# Mutating a nanobody against a DUF1830 protein

The target is a DUF1830 domain-containing protein from Cyanophyceae, the cyanobacteria.

Target sequence: MAQMSAALFDERFEQILCGYVNTTRQVQILRIANPISSWFERVIFPGQRILFFALPITYLEIYSSEIPSTVLMDKILCDRLRINS

Starting nanobody (VHH): EVQLLESGGGEVQPGGSLRLSCAASGFTVSSSIMSWYRQAPGKQREWVSTITSAGSTYYAESVKGRFTISRDNAKNTLYLQMSSLRAEDTAVYYCAKLYPGDTVVNEENMEYWGQGTLVTVKP

Co-folded model of the target and the binder:
Amino acid sequence: MAQMSAALFDERFEQILCGYVNTTRQVQILRIANPISSWFERVIFPGQRILFFALPITYLEIYSSEIPSTVLMDKILCDRLRINS
Amino acid sequence: EVQLLESGGGEVQPGGSLRLSCAASGFTVSSSIMSWYRQAPGKQREWVSTITSAGSTYYAESVKGRFTISRDNAKNTLYLQMSSLRAEDTAVYYCAKLYPGDTVVNEENMEYWGQGTLVTVKP
Repeated sequence: MAQMSAALFDERFEQILCGYVNTTRQVQILRIANPISSWFERVIFPGQRILFFALPITYLEIYSSEIPSTVLMDKILCDRLRINS
Repeated sequence: EVQLLESGGGEVQPGGSLRLSCAASGFTVSSSIMSWYRQAPGKQREWVSTITSAGSTYYAESVKGRFTISRDNAKNTLYLQMSSLRAEDTAVYYCAKLYPGDTVVNEENMEYWGQGTLVTVKP
């Protein structure tokens, strides 16, 4: 457990550039929950793309914008969203 | 005063090559996240490529394998080497600097923009 925690801060764990496209017909709210701190929250319209840096071990959270409350719709590992160089 | 000055645009035949330059002053390119964008007539500006302060490079799928982003730290200059050019690459190309600490690379997150340089790929 302690070795795994230290490995998360190892120089081998670098941020990657990720891409996501809202392929639905609904407005989405995107969040990245960094284990240390949150970095962003963005509203993404249908067809819109966002490019962002994230640690590969973090998750992109996708929420509905439905009233009266937002609902978590998906949680995608950022490593799966990697834009390869 | 921060300035980004693109150059190297011009007319080229399909399959040809051009190298774009973006001379920077007022900040250090090697310490910044730098991007190229392009805008064809009547279209939205689109992301082309990004280089990080660490030197990692990223490309839009439409240009991957044909374009190479690079920099010369001694000249404080960003480059885009374009090869195998196609008609759809015709656009005004812009270099841009991301806000320090910003992690979103969309155009609305760029702190500074160059004036643009026109690339025309003739049929």

Numbering is sequential along each chain, with no antibody scheme. The site lies mostly on strands, where target L17, F40, I50, L51 and F53 offer hydrophobic side chains alongside the positively charged R42. Target I83, N84 and S85 add a loop at the end of the chain.

The nanobody's CDR3 loop, from T103 to N106, hydrogen bonds to the backbone of target R49, L51 and F53. Binder I33 and T52 rest against target F53, while binder W47 and Y58 meet target L17 and I83.

Each candidate carries mutations in the parent sequence, the best nanobody so far. Every structure, gain, loss and tie described here is computed rather than measured.

1. Y58N, in CDR2, leaves predicted binding essentially unchanged. The tyrosine lies against target L17 and I83, while asparagine reaches only L17, and binder V105 picks up contact with target L51. The aromatic ring seems dispensable here, but the parent sequence stays as it is.

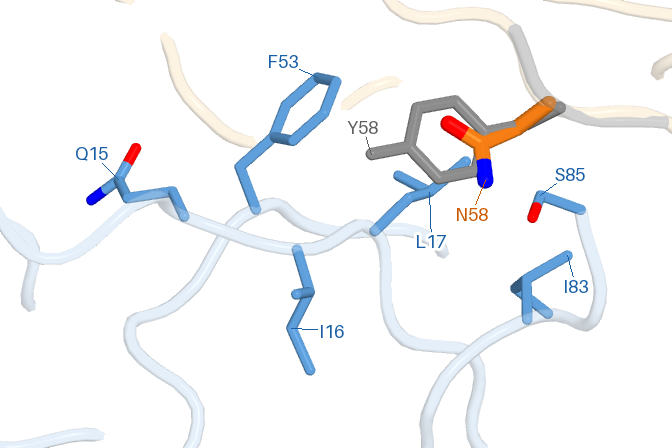
Y58N with target L17, F53 and I83, showing the old side chain in gray, the new one in orange and target residues in blue. Throughout, dashed lines are the polar contacts of just the one model drawn; the discussion ignores those that don't recur across predictions.

2. With T52W+T103Y, predicted affinity is lower. In the parent, T52 touches target F53 and T103 pairs with that residue's backbone. The candidate cannot be placed reliably on the target. Two large rings may crowd this area, though neither is tested alone.

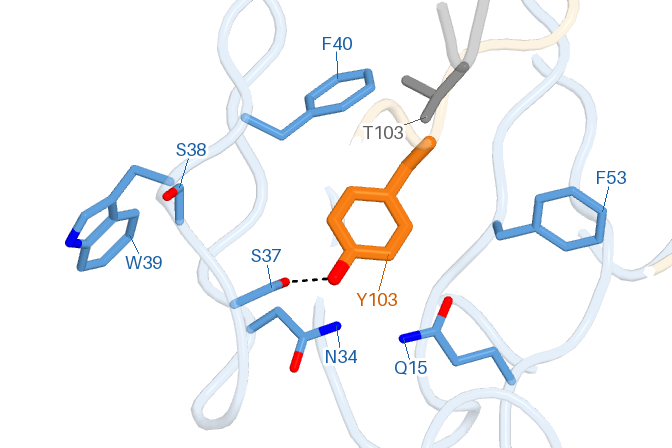
T103Y with target Q15, F40 and F53.

3. S53R+N109D makes the modelled interaction stronger. In CDR3, N109 only grazes target R42, whereas the negatively charged aspartate forms a salt bridge with it. In CDR2, binder S53 has no consistent partner, and arginine just brushes target D10. The salt bridge is the more obvious explanation, but the mutations arrive together. Both enter the parent sequence.

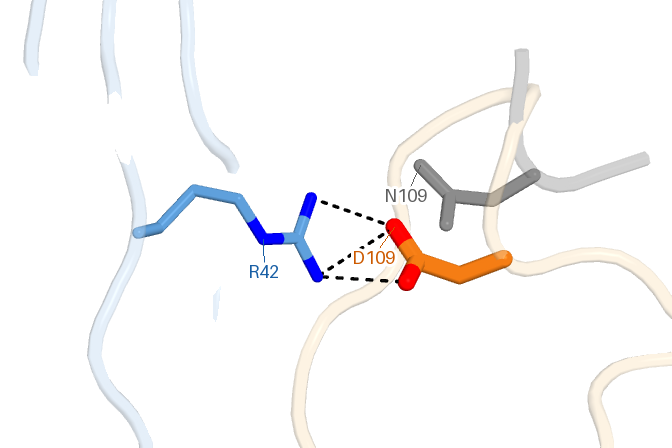
N109D with target R42.

4. The predicted effect of T103H+N106D is negative. Histidine keeps the backbone bond to target F53 and adds a hydrogen bond to target Q15. Aspartate, however, gives up N106's bonds to the backbone of target R49 and L51 and its contact with I50, and only skims R42. Unlike asparagine's amide, a carboxylate cannot donate hydrogen bonds, which may explain the loss.

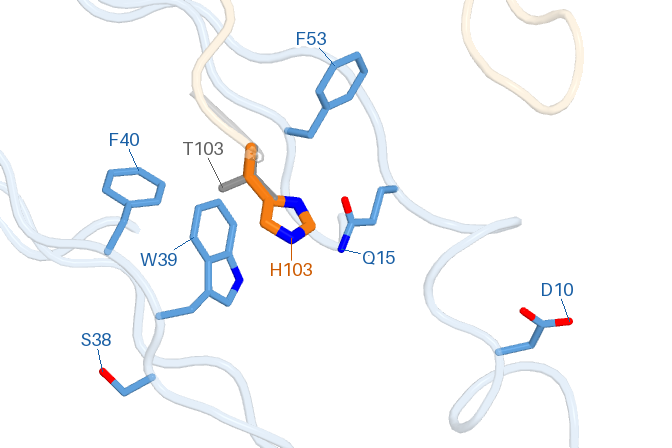
T103H with target Q15, F40 and F53.

5. Y58M+T103L sharply reduces predicted binding. In the current parent, Y58 sits against target L17 and F53, and T103 bonds to the backbone of F53. Both mutations keep or add hydrophobic character, yet no dependable complex emerges to show what goes wrong.

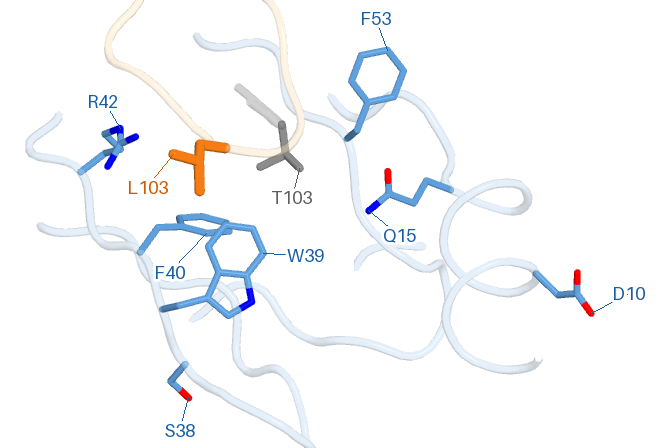
T103L with target S38, F40 and F53.

6. For T52M+V105E, predicted affinity is much lower, and the binding geometry is uncertain. Both original residues touch target F53, and V105 also lies against target L51 and bonds to its backbone. Burying a charged glutamate there would probably be costly, although the longer methionine could contribute.

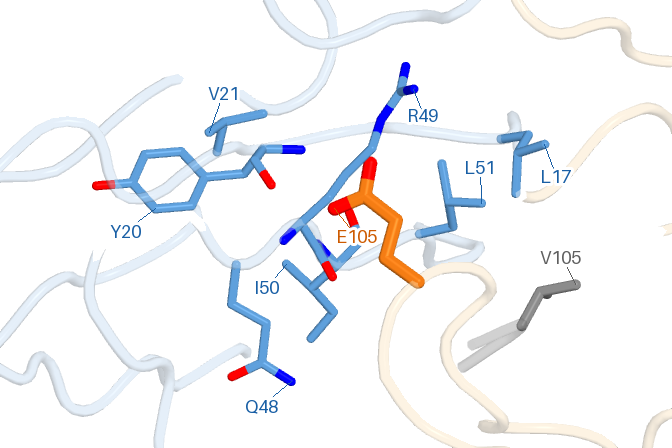
V105E, overlaid on the parent's pose, with target L17, I50 and L51.

7. The modelled interaction gets much weaker with Y58P+D109G. The pair removes the ring that meets target L17 and F53 and the charge that pairs with target R42. Proline and glycine may also alter backbone shape, but the model is too uncertain to show this.

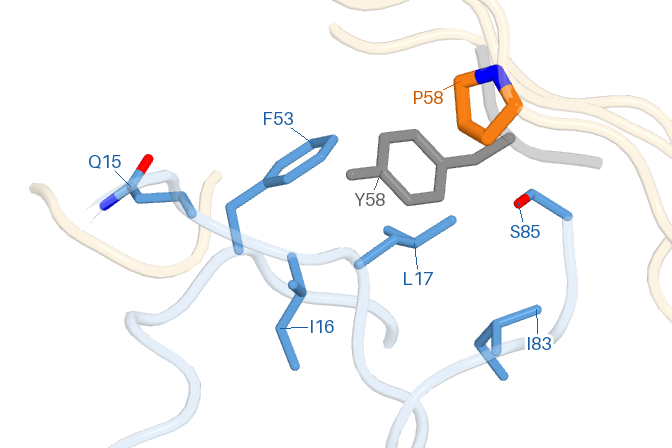
Y58P with target L17, F53 and I83.

8. T57N+Y58R has a strongly negative predicted effect. T57 makes only glancing contact with target S85, while Y58 leans on target L17 and F53. Arginine's charge may suit that hydrophobic patch poorly, though there is no trustworthy structure against which to check the idea.

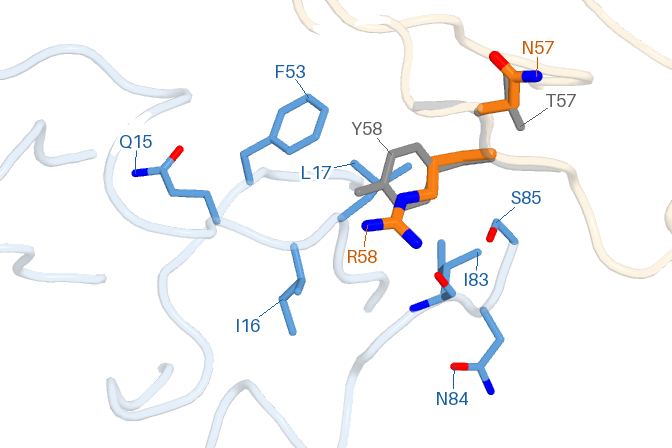
T57N+Y58R, overlaid on the parent's pose, with target L17, F53 and S85.

9. Predicted binding is greatly reduced by T52Y+N106F, and the nanobody finds no convincing placement. Phenylalanine has no polar side chain to reproduce N106's bonds to the backbone of target R49 and L51. Tyrosine adds bulk where T52 meets target F53. Either could be responsible.

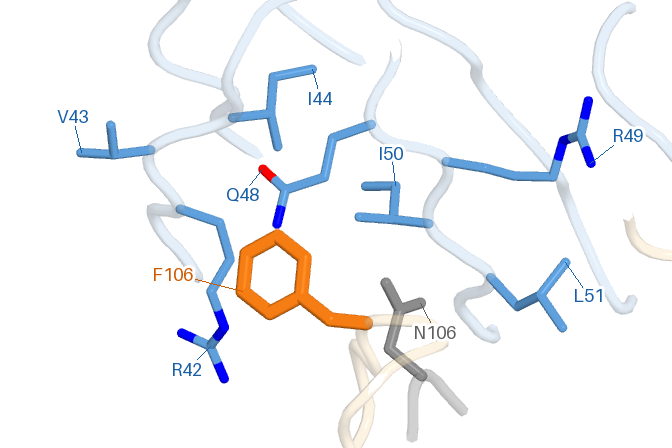
N106F with target R49, I50 and L51.

10. D109R alone lowers predicted affinity. The salt bridge to target R42 gives way to two positive charges close together, and binder K64 loses its hydrogen bond to the backbone of target N84, though they still touch. This supports the idea that charge matters at binder position 109.

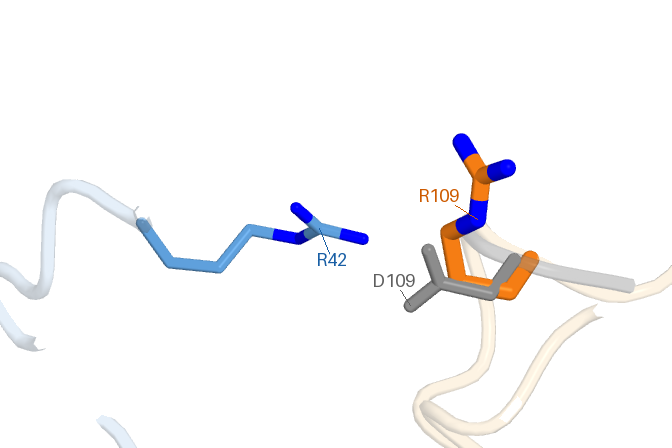
D109R with target R42.

11. With R53K+D109L, the modelled interaction gets weaker. Lysine preserves the charge of binder R53, which hardly reaches target D10, whereas leucine cannot form a salt bridge with target R42. The lost bridge is a plausible cause, but the candidate's own contacts are unresolved.

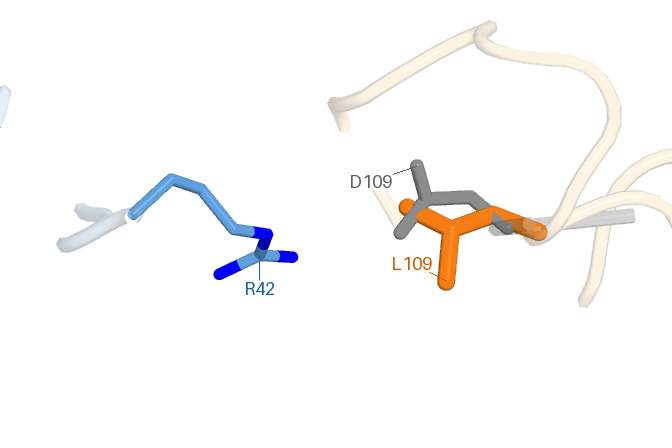
D109L with target R42.

12. V104Q reduces predicted binding. Valine nestles against target F40, R42 and I50. Glutamine trades that packing for a hydrogen bond to R42, and binder N106 loses its bond to the backbone of target R49. The new polar contact apparently does not repay the loss of a compact hydrophobic fit.

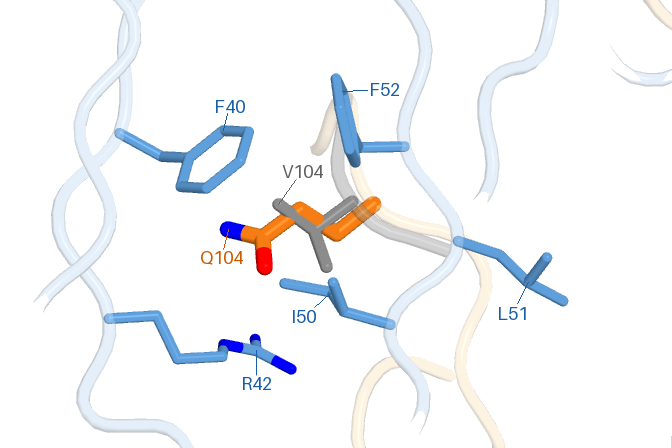
V104Q with target F40, R42 and I50.

13. T103R+N106I gives far lower predicted affinity, with no reliable arrangement of the two chains. Both original residues hydrogen bond to the target strand running from R49 to F53. Arginine could in principle keep T103's backbone bond, but isoleucine lacks N106's amide, making it the likelier, though unproven, cause.

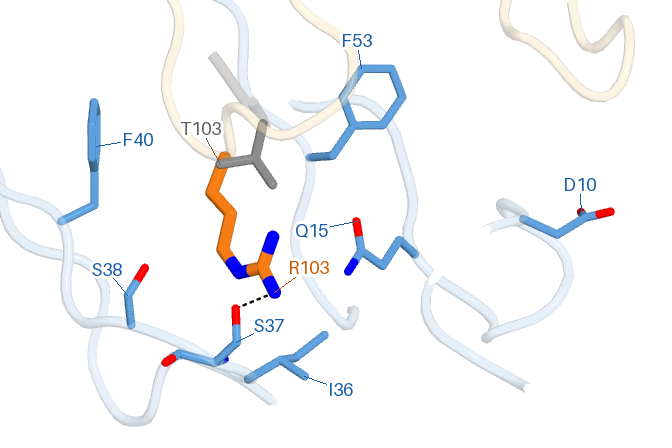
T103R with target D10, F40 and F53.

14. With V105I, predicted binding is improved. Isoleucine keeps valine's backbone bond to target L51 and its contacts with L51 and F53, and also reaches target L17. The extra carbon seems to fill the hydrophobic patch more completely without disturbing the strand pairing. V105I joins the parent sequence.

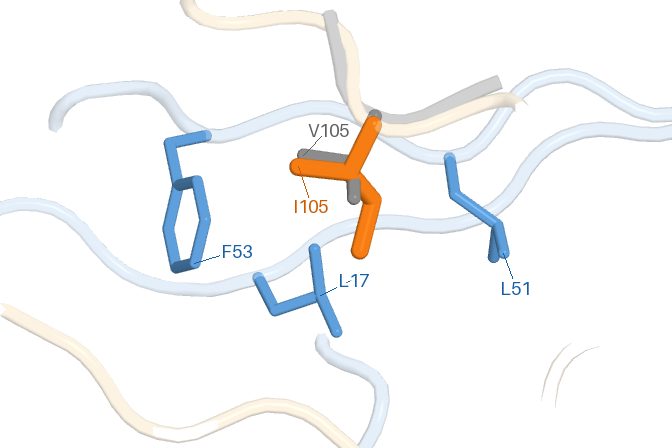
V105I with target L17, L51 and F53.

15. T57I+N106R makes the modelled interaction much weaker. Position 57 still only brushes target S85. R106 loses the bonds to target R49 and L51, instead bonding to the backbone of target V43 and lying against I50 and the like-charged R42. The nanobody shifts: its W47, D102 and E108 gain contacts with target I83, R42 and Q48 respectively, while its I105 leaves target L17 and its K64 leaves target S85. The new contacts seem a poor substitute for the original alignment.

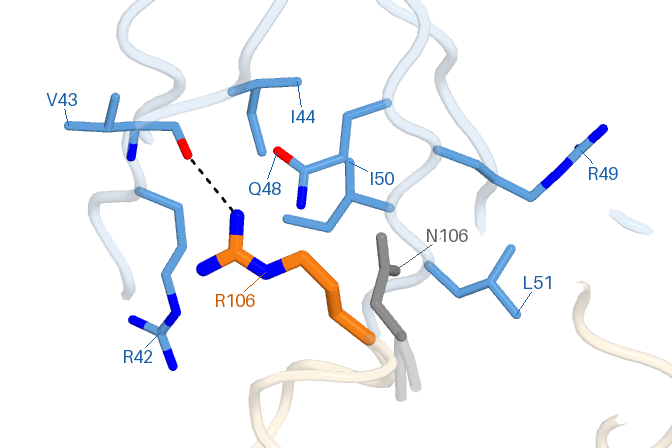
N106R with target R42, V43, R49, I50 and L51.

16. The predicted effect of Y58I+T103A is strongly negative. Both parent residues touch target F53, and Y58 also meets target L17. Smaller side chains might leave that surface less covered, but Y58N was tolerated earlier, so size alone is an incomplete explanation. The modelled complex is too doubtful to say more.

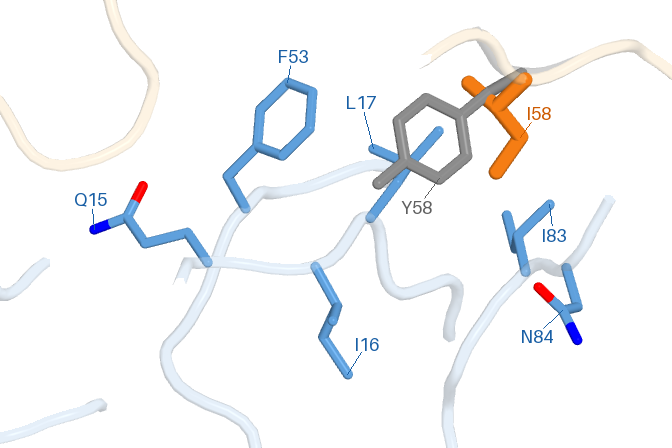
Y58I, overlaid on the parent's pose, with target L17, F53 and I83.

17. Predicted affinity is far lower for I33L+N106F, which yields no credible binding mode. Leucine reshapes the CDR1 side chain that touches target F53, and phenylalanine again removes the amide facing target R49 and L51. The repeat casts suspicion on N106F without isolating it.

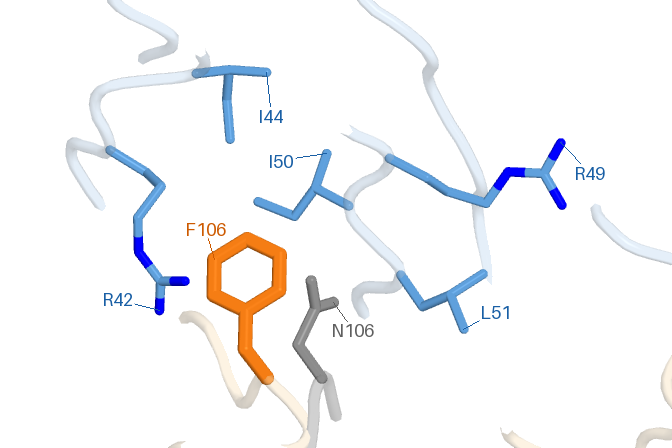
N106F, overlaid on the parent's pose, with target R49, I50 and L51.

18. T57R+D102S gives higher predicted affinity. Arginine, like threonine before it, only grazes target S85, and neither residue at position 102 holds a lasting contact with the target. The contacts do not explain the gain. Both mutations are carried forward.

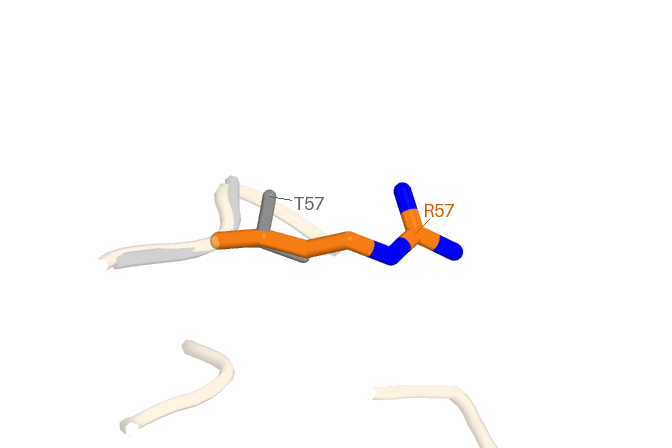
T57R, with no target residue close enough to draw.

19. Predicted binding is about the same with T103K. Lysine keeps the backbone bond to target F53 and adds contact with target F40. A bond made by the main chain can survive a side chain swap, which probably accounts for the tolerance. The parent sequence keeps T103.

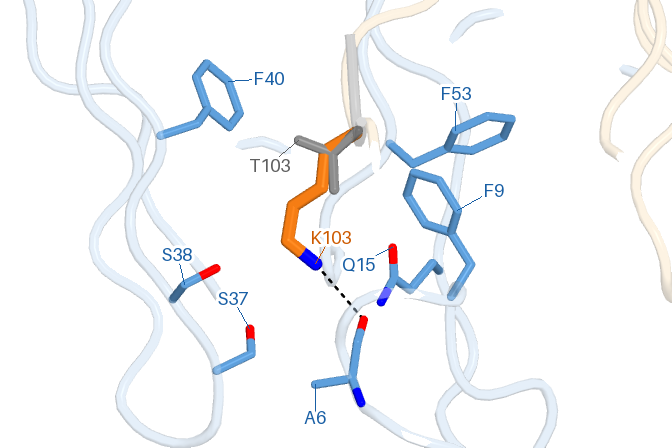
T103K with target S38, F40 and F53.

The best design overall is S53R+T57R+D102S+V105I+N109D. Its interface is modelled with confidence, and its predicted binding is much improved over the starting nanobody.

Final sequence: EVQLLESGGGEVQPGGSLRLSCAASGFTVSSSIMSWYRQAPGKQREWVSTITRAGSRYYAESVKGRFTISRDNAKNTLYLQMSSLRAEDTAVYYCAKLYPGSTVINEEDMEYWGQGTLVTVKP

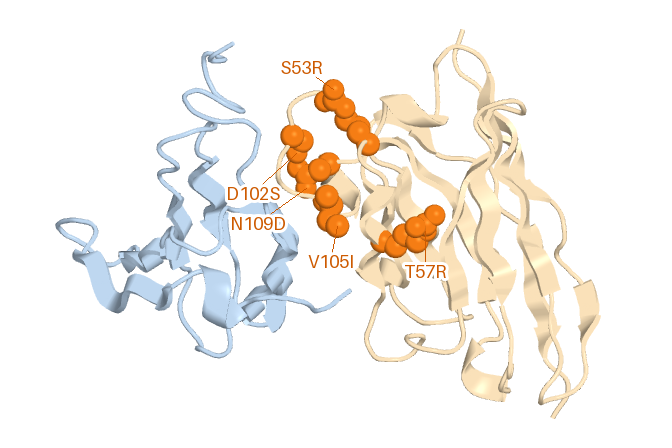
The final complex, with the target pale blue, the nanobody pale orange and the side chains that differ from the start as orange spheres.

The predictions favor a binder whose CDR3 pairs with the target strand from R49 to F53, using the backbones of positions 103 and 105 and an asparagine at 106. They favor a compact hydrophobic valine at 104 against target F40 and I50, and isoleucine at 105 across target L17, L51 and F53. Aspartate at 109 complements target R42. Around this core, binder I33, W47, T52 and Y58 cover the same hydrophobic surface as I105, and K64 bonds to the backbone of target N84. Binder R53, R57 and S102 come with predicted gains but have no clear interface role.

The changes to avoid, on these predictions, are a positive charge at 109 and a polar glutamine at 104. Every candidate that replaces N106, enlarges T52 or puts a charge at 105 also fares worse, although each carries a second mutation. Positions 58 and 103 tolerate asparagine and lysine respectively, but every double mutant involving either position lowers predicted affinity, so they are best varied one mutation at a time.